# A nanobody interface with a Sulfolobaceae hydrogenase maturation protease

The starting design is a 120-residue nanobody with no reliably predicted way of sitting on its target, a hydrogenase maturation protease from Sulfolobaceae. All structures and binding outcomes here are computed rather than measured.

Target sequence: MDLTGPPTLAALGYLYQGDYSIPLRAMEELRREGLEVLDLSLGAFKAASLLQHVSPSILVILTAERRGKRELRLYRPGGVVSPFSTWMEISTSVKAYYMDVDTFLKVSRSLGVLPDLTLVLECEVERDEGMELSQWGKECLRMMKEKAMELLRDTSVISTTPLRDLE

Starting nanobody: QVQLVESGGGMVQPGGSLRLSCAASGFDFRLHYMSWVRRAPGKGPEWVSTIGTIIGTTDYADSVKGRFTISRDNAKNTLYLQMNSLKPEDTALYYCAKGGYGEDGNYEYWGQGTQVTVSS

Predicted structure:
Amino acid sequence: MDLTGPPTLAALGYLYQGDYSIPLRAMEELRREGLEVLDLSLGAFKAASLLQHVSPSILVILTAERRGKRELRLYRPGGVVSPFSTWMEISTSVKAYYMDVDTFLKVSRSLGVLPDLTLVLECEVERDEGMELSQWGKECLRMMKEKAMELLRDTSVISTTPLRDLE
Amino acid sequence: QVQLVESGGGMVQPGGSLRLSCAASGFDFRLHYMSWVRRAPGKGPEWVSTIGTIIGTTDYADSVKGRFTISRDNAKNTLYLQMNSLKPEDTALYYCAKGGYGEDGNYEYWGQGTQVTVSS
């Protein structure tokens, strides 16, 4: 399927888990400014169905993950380092409501719904519980929103955006 | 410069129908939620409807649900509102709006409005 259109923003995050909620807060702030952002956080099955239906030409996923370095990261999904070994593992991952970023990307690619031109904009997670962001989380939210708006205007950076292998 | 130009208003009897249009320019229409907001005589602004662009999500004020249909044509940069089963309380100046979402939106850009009058 060869569909073209504007870049599509999407959010993958989790309420009530501290900084993991950054992408959902970014989504709400962008929506208040009149920009549409897809919600990929309502379960892996629903997220895959939504991606297949929309079939965006360029996808920008706003997300948060613990990688061990305080930063806002921009990367493209790379090769799979830890592939699923059975259909049972894939089936279990697709049914989960909570899914780490690498697992989400691997599943989406395996199902054929992850666009080739996908950017991941990812905040480091410091606080992983409760209703509040860490001080870093608040700063990263601000930076994530600004960067997302830049990417909506110009995605030429995708050609120089580093690959990050999926664990 | 953002420009929003509404048209299609007029006078109709109760139960009648009208279709409003809004021509948009000066921004990337494809990226933005678009809304209709109305102002009845002697009242403040009332949100009517909002439409998304990617999956076409639509949302309506309770007072118009089931009677009004919002739509858009991204190739023509045009927003529409189909109003059926019109009532006297629908009488208002109707604006196309950008910069917000839903009832609590802070709409930064408006057109000049198109008048809809429903009376016997």

Numbering runs sequentially along each chain and follows no antibody scheme. Each variant carries one mutation in the working design, the best nanobody up to that point.

## The CDR1 and CDR2 loops

For I55N, in CDR2, the predicted verdict is a loss. The nanobody has no dependable placement with either isoleucine or asparagine here, so contacts cannot explain the difference. I55 stays.

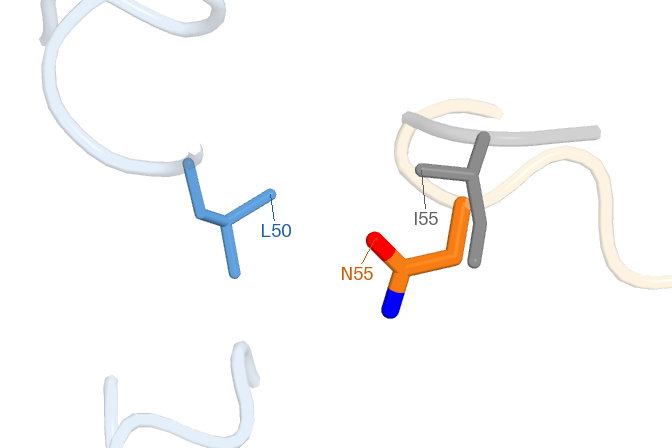
Binder I55N near target L50, with the old binder laid onto the new pose, the old side chain gray, the new one orange and the target residue blue. In every panel, a dashed line is a polar contact in that particular model; the description keeps to bonds found in a majority of the models.

Binding-wise, the H32Y variant is predicted to be improved. The previously unsettled nanobody now takes a defined position, with Y32 of CDR1 resting against target G34 and L35. Glycine leaves its backbone exposed, and the larger tyrosine ring may cover that surface better than histidine does. H32Y enters the working design.

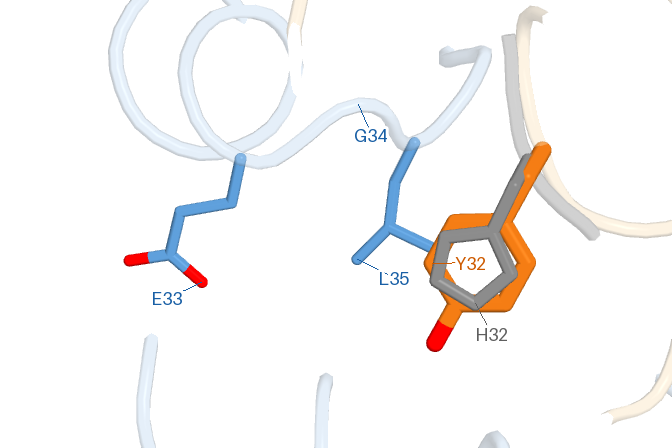
Binder H32Y with target E33, G34 and L35.

It would seem that R30Y leaves modelled affinity for the target lower. In CDR1, R30 lies against target P6, whereas the tyrosine variant cannot be placed with confidence. Arginine's flexible chain may fit along the proline in a way that a rigid ring cannot. R30 is kept.

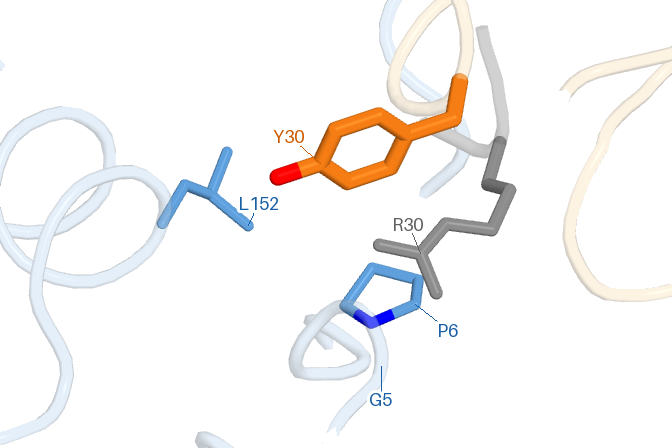
Binder R30Y with target G5, P6 and L152.

## Around target E36

Computed for I55N, now alongside binder Y32: weaker binding to the target. Both residues make a backbone hydrogen bond to target E36, but only isoleucine also touches target L38 and L50. Asparagine appears to give up this hydrophobic contact without supplying anything in return, and the working design is unchanged.

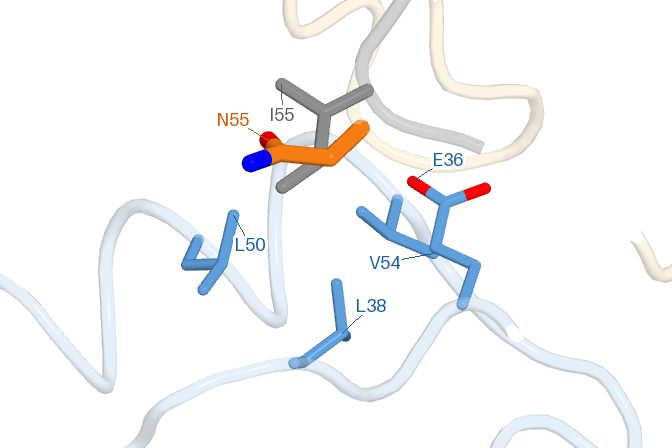
Binder I55N with target E36, L38, L50 and V54.

The prediction for Y33K, in CDR1, is a loss. Y33 spreads over target G34, L35 and E36, and its backbone hydrogen-bonds to that of G34. Lysine keeps the bond but lies against E36 alone. Elsewhere, binder Y32 gains contact with target E33 and binder T53 gains a hydrogen bond to target E36, while binder I55 loses its backbone bond to that glutamate. A positive charge near acidic residues seems a poor exchange for the broad aromatic surface, and Y33 remains.

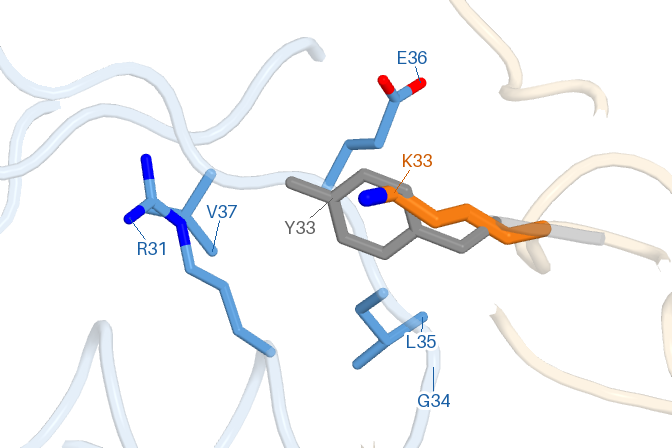
Binder Y33K with target R31, G34, L35, E36 and V37.

In modelled binding, the T53G variant is improved. This CDR2 position keeps its backbone hydrogen bond to target E36, although the threonine's packing against E36 disappears, as does the contact between binder I54 and target T8. These losses do not explain a gain, but glycine may let the loop adopt a less strained shape. T53G is carried forward.

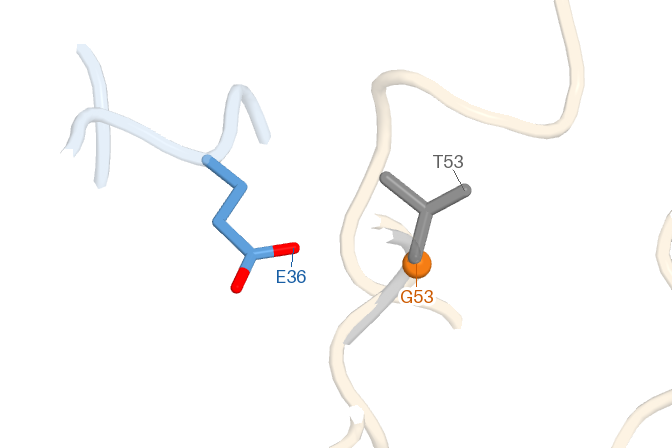
Binder T53G with target E36.

## Between target P6 and E36

L31Y appears to leave predicted affinity far lower. In CDR1, L31 nestles against target P6 and L152 while its backbone pairs with that of target E36. With tyrosine, the complex no longer has a reliable arrangement, perhaps because the ring is too large for this spot. The mutation is dropped.

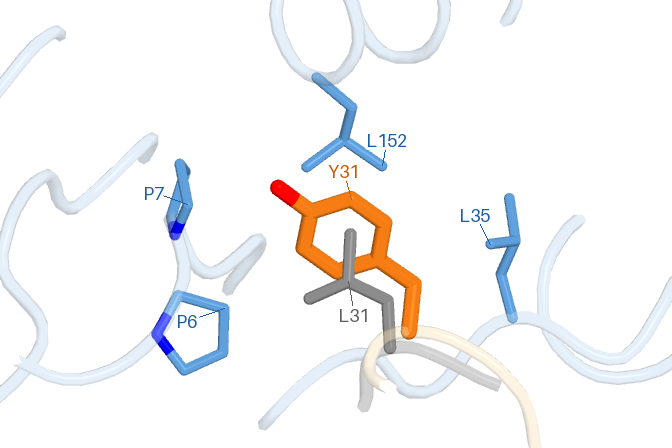
Binder L31Y with target P6, P7, L35 and L152.

Computed for L31H: weaker binding to the target. Histidine preserves the backbone bond with target E36 and the contact with L152, but trades packing against target P6 for a hydrogen bond to the backbone of P7. The new bond may not repay the cost of taking a polar ring out of water. L31 stays.

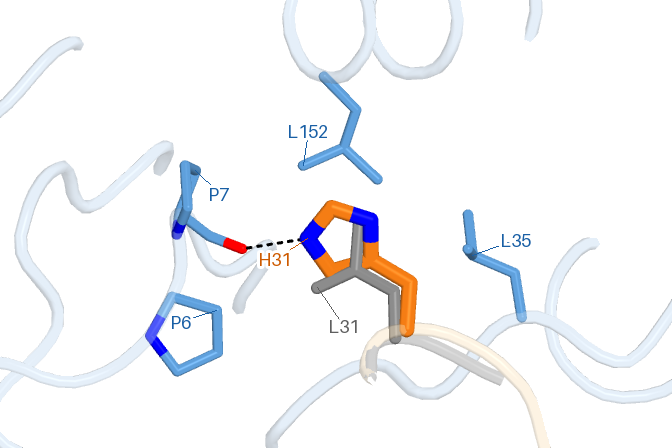
Binder L31H with target P6, P7, L35 and L152.

For G53K, the computed verdict is a large loss. G53 bonds to target E36 through its backbone, whereas the lysine variant has no well-defined position on the target. Together with the preference for glycine over threonine, this suggests that the loop has little room for a side chain here, even one whose charge complements glutamate. G53 is retained.

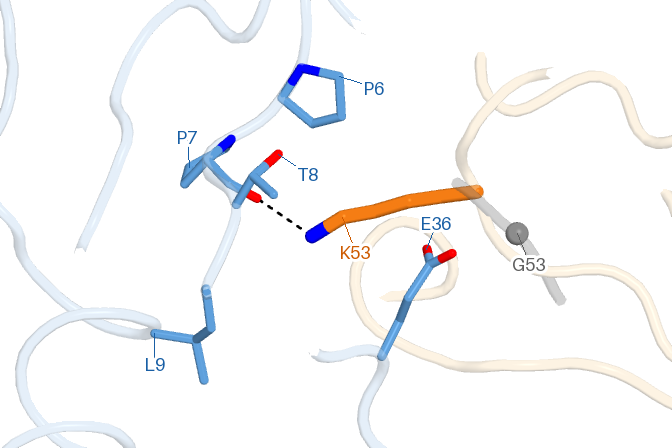
Binder G53K with target P6, P7, T8, L9 and E36.

Binding-wise, the L31I variant is predicted to be essentially unchanged. Isoleucine maintains the backbone bond with target E36 and the contact with P6, and touches target L35 in place of L152. One aliphatic side chain can apparently stand in for another of the same size. The working design keeps leucine.

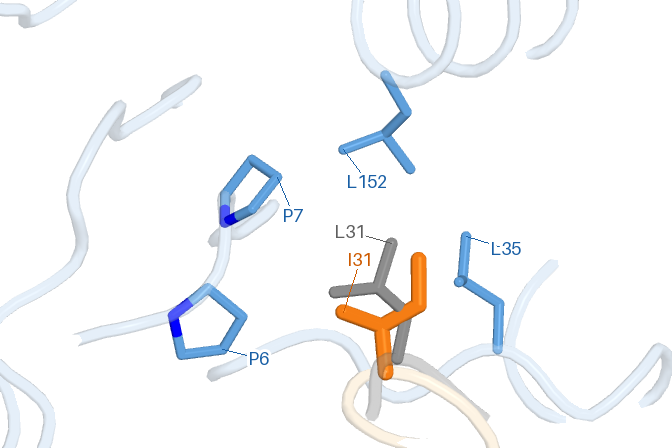
Binder L31I with target P6, P7, L35 and L152.

## Side chains of CDR2 and CDR3

It would seem that I55T leaves predicted affinity far higher. Threonine gives up isoleucine's contacts with target L38 and L50, but keeps the backbone bond to target E36, adds another hydrogen bond to it and packs against it. Binder I54 also regains target T8, and binder Y101, in CDR3, comes to rest on target R31.

Asparagine is polar too, yet fares worse than isoleucine, so polarity alone is no explanation. More likely, the short, branched threonine holds its hydroxyl where the glutamate can accept a bond. I55T joins the working design.

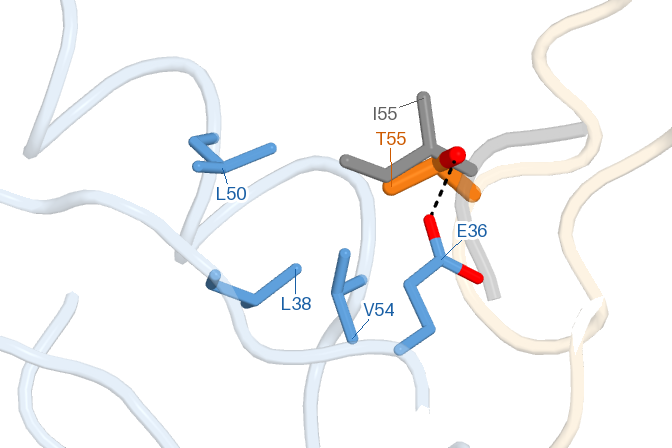
Binder I55T with target E36, L38, L50 and V54.

Computed for E103K: tighter binding to the target. Neither residue at this CDR3 position touches the target consistently, so direct contacts do not account for the result. The site includes target E28, E33 and E36, and reversing the charge may ease repulsion at a distance. E103K is adopted.

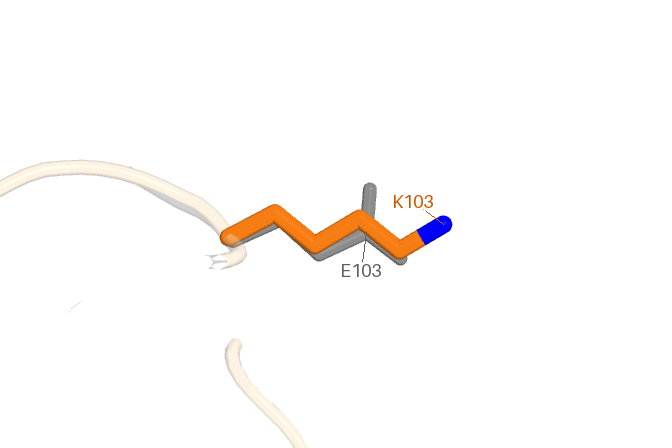
Binder E103K, with no target residue close enough to be drawn.

## Along target G34, L35 and E36

The predicted verdict on Y32L is a loss. Tyrosine covers target G34 and L35, while leucine reaches only L35. A new hydrogen bond from binder Y33 to target R31 does not appear to compensate. Since histidine also trails tyrosine here, the position probably benefits from a broad ring over the glycine. Y32 remains.

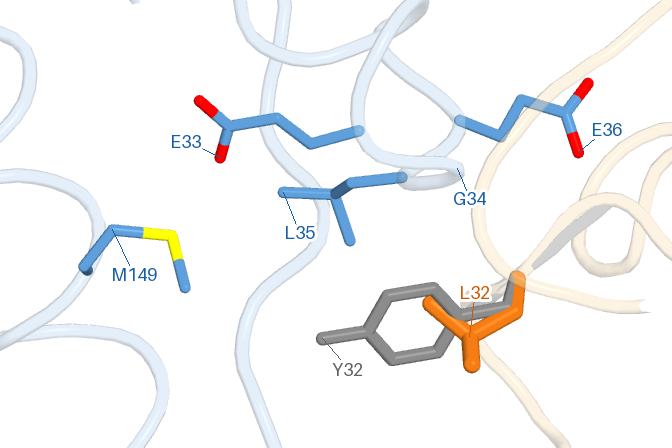
Binder Y32L with target E33, G34, L35, E36 and M149.

In computed binding, the G52A variant is about the same. Glycine and alanine at this CDR2 position both merely graze target E36, so the added methyl group seems to be tolerated without contributing much. G52 is kept.

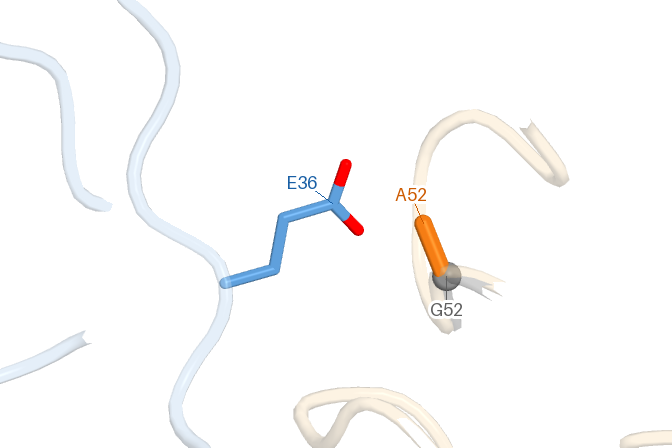
Binder G52A with target E36.

In the present working design, L31H appears to leave modelled affinity far lower. Leucine now packs against target P6 alone and makes its backbone bond with target E36. Histidine keeps both interactions, adding contact with target L152 and a hydrogen bond to the backbone of P7. The contacts therefore do not explain the loss, though burying a polar ring may again be costly. L31 stays.

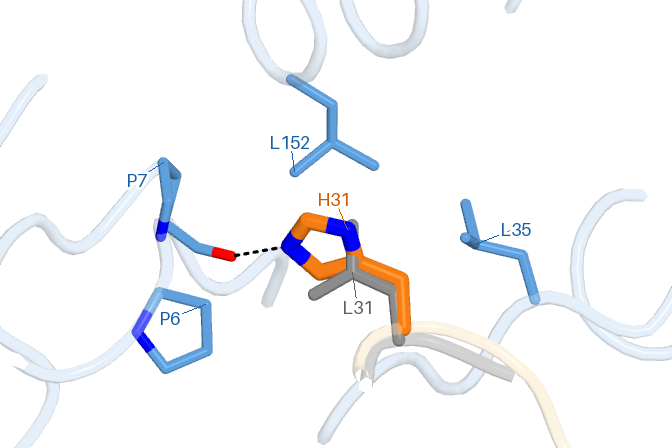
Binder L31H beside target P6, P7, L35 and L152.

## The interface as a whole

The best design carries H32Y, T53G, I55T and E103K. It is predicted to bind far better than the starting nanobody, through a confidently modelled interface.

Final nanobody: QVQLVESGGGMVQPGGSLRLSCAASGFDFRLYYMSWVRRAPGKGPEWVSTIGGITGTTDYADSVKGRFTISRDNAKNTLYLQMNSLKPEDTALYYCAKGGYGKDGNYEYWGQGTQVTVSS

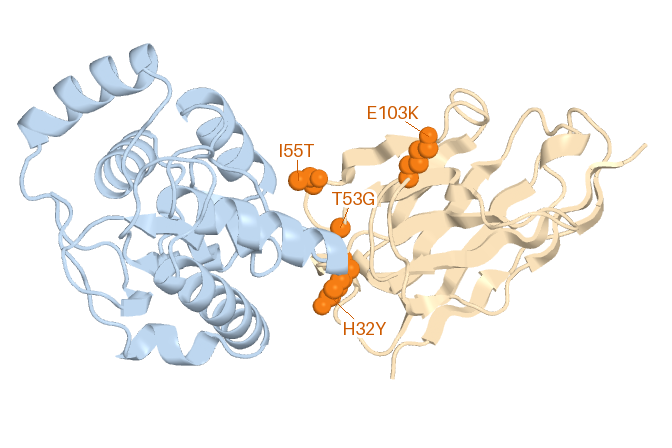
The whole final complex, with the target pale blue, the binder pale orange and the side chains that differ from the start as orange spheres.

The predictions favor a binder that grips target G34 to E36 with its main chain. Binder L31 and Y33 pair with the backbones of target E36 and G34 respectively, while binder G53, I54 and T55 make backbone hydrogen bonds to E36. Around this core, binder R30 and L31 meet target P6, and binder I54 meets target T8 and V54. Binder Y101 hydrogen-bonds to target E28 and leans on target R31. No variant tests alternatives to binder I54 or Y101.

In CDR1, the predicted preferences are arginine over tyrosine at 30, a medium aliphatic residue such as leucine or isoleucine at 31, and broad tyrosine rings at 32 and 33. In CDR2, they are glycine or alanine at 52, glycine at 53, and threonine at 55 to engage target E36. In CDR3, lysine is favored over glutamate at 103, even without a steady contact.

The same predictions argue against histidine or tyrosine at binder position 31, histidine or leucine at 32, lysine at 33, threonine and especially lysine at 53, and asparagine at 55. An extra hydrogen bond or a complementary charge is not expected to rescue a side chain whose size or polarity is ill suited to its place.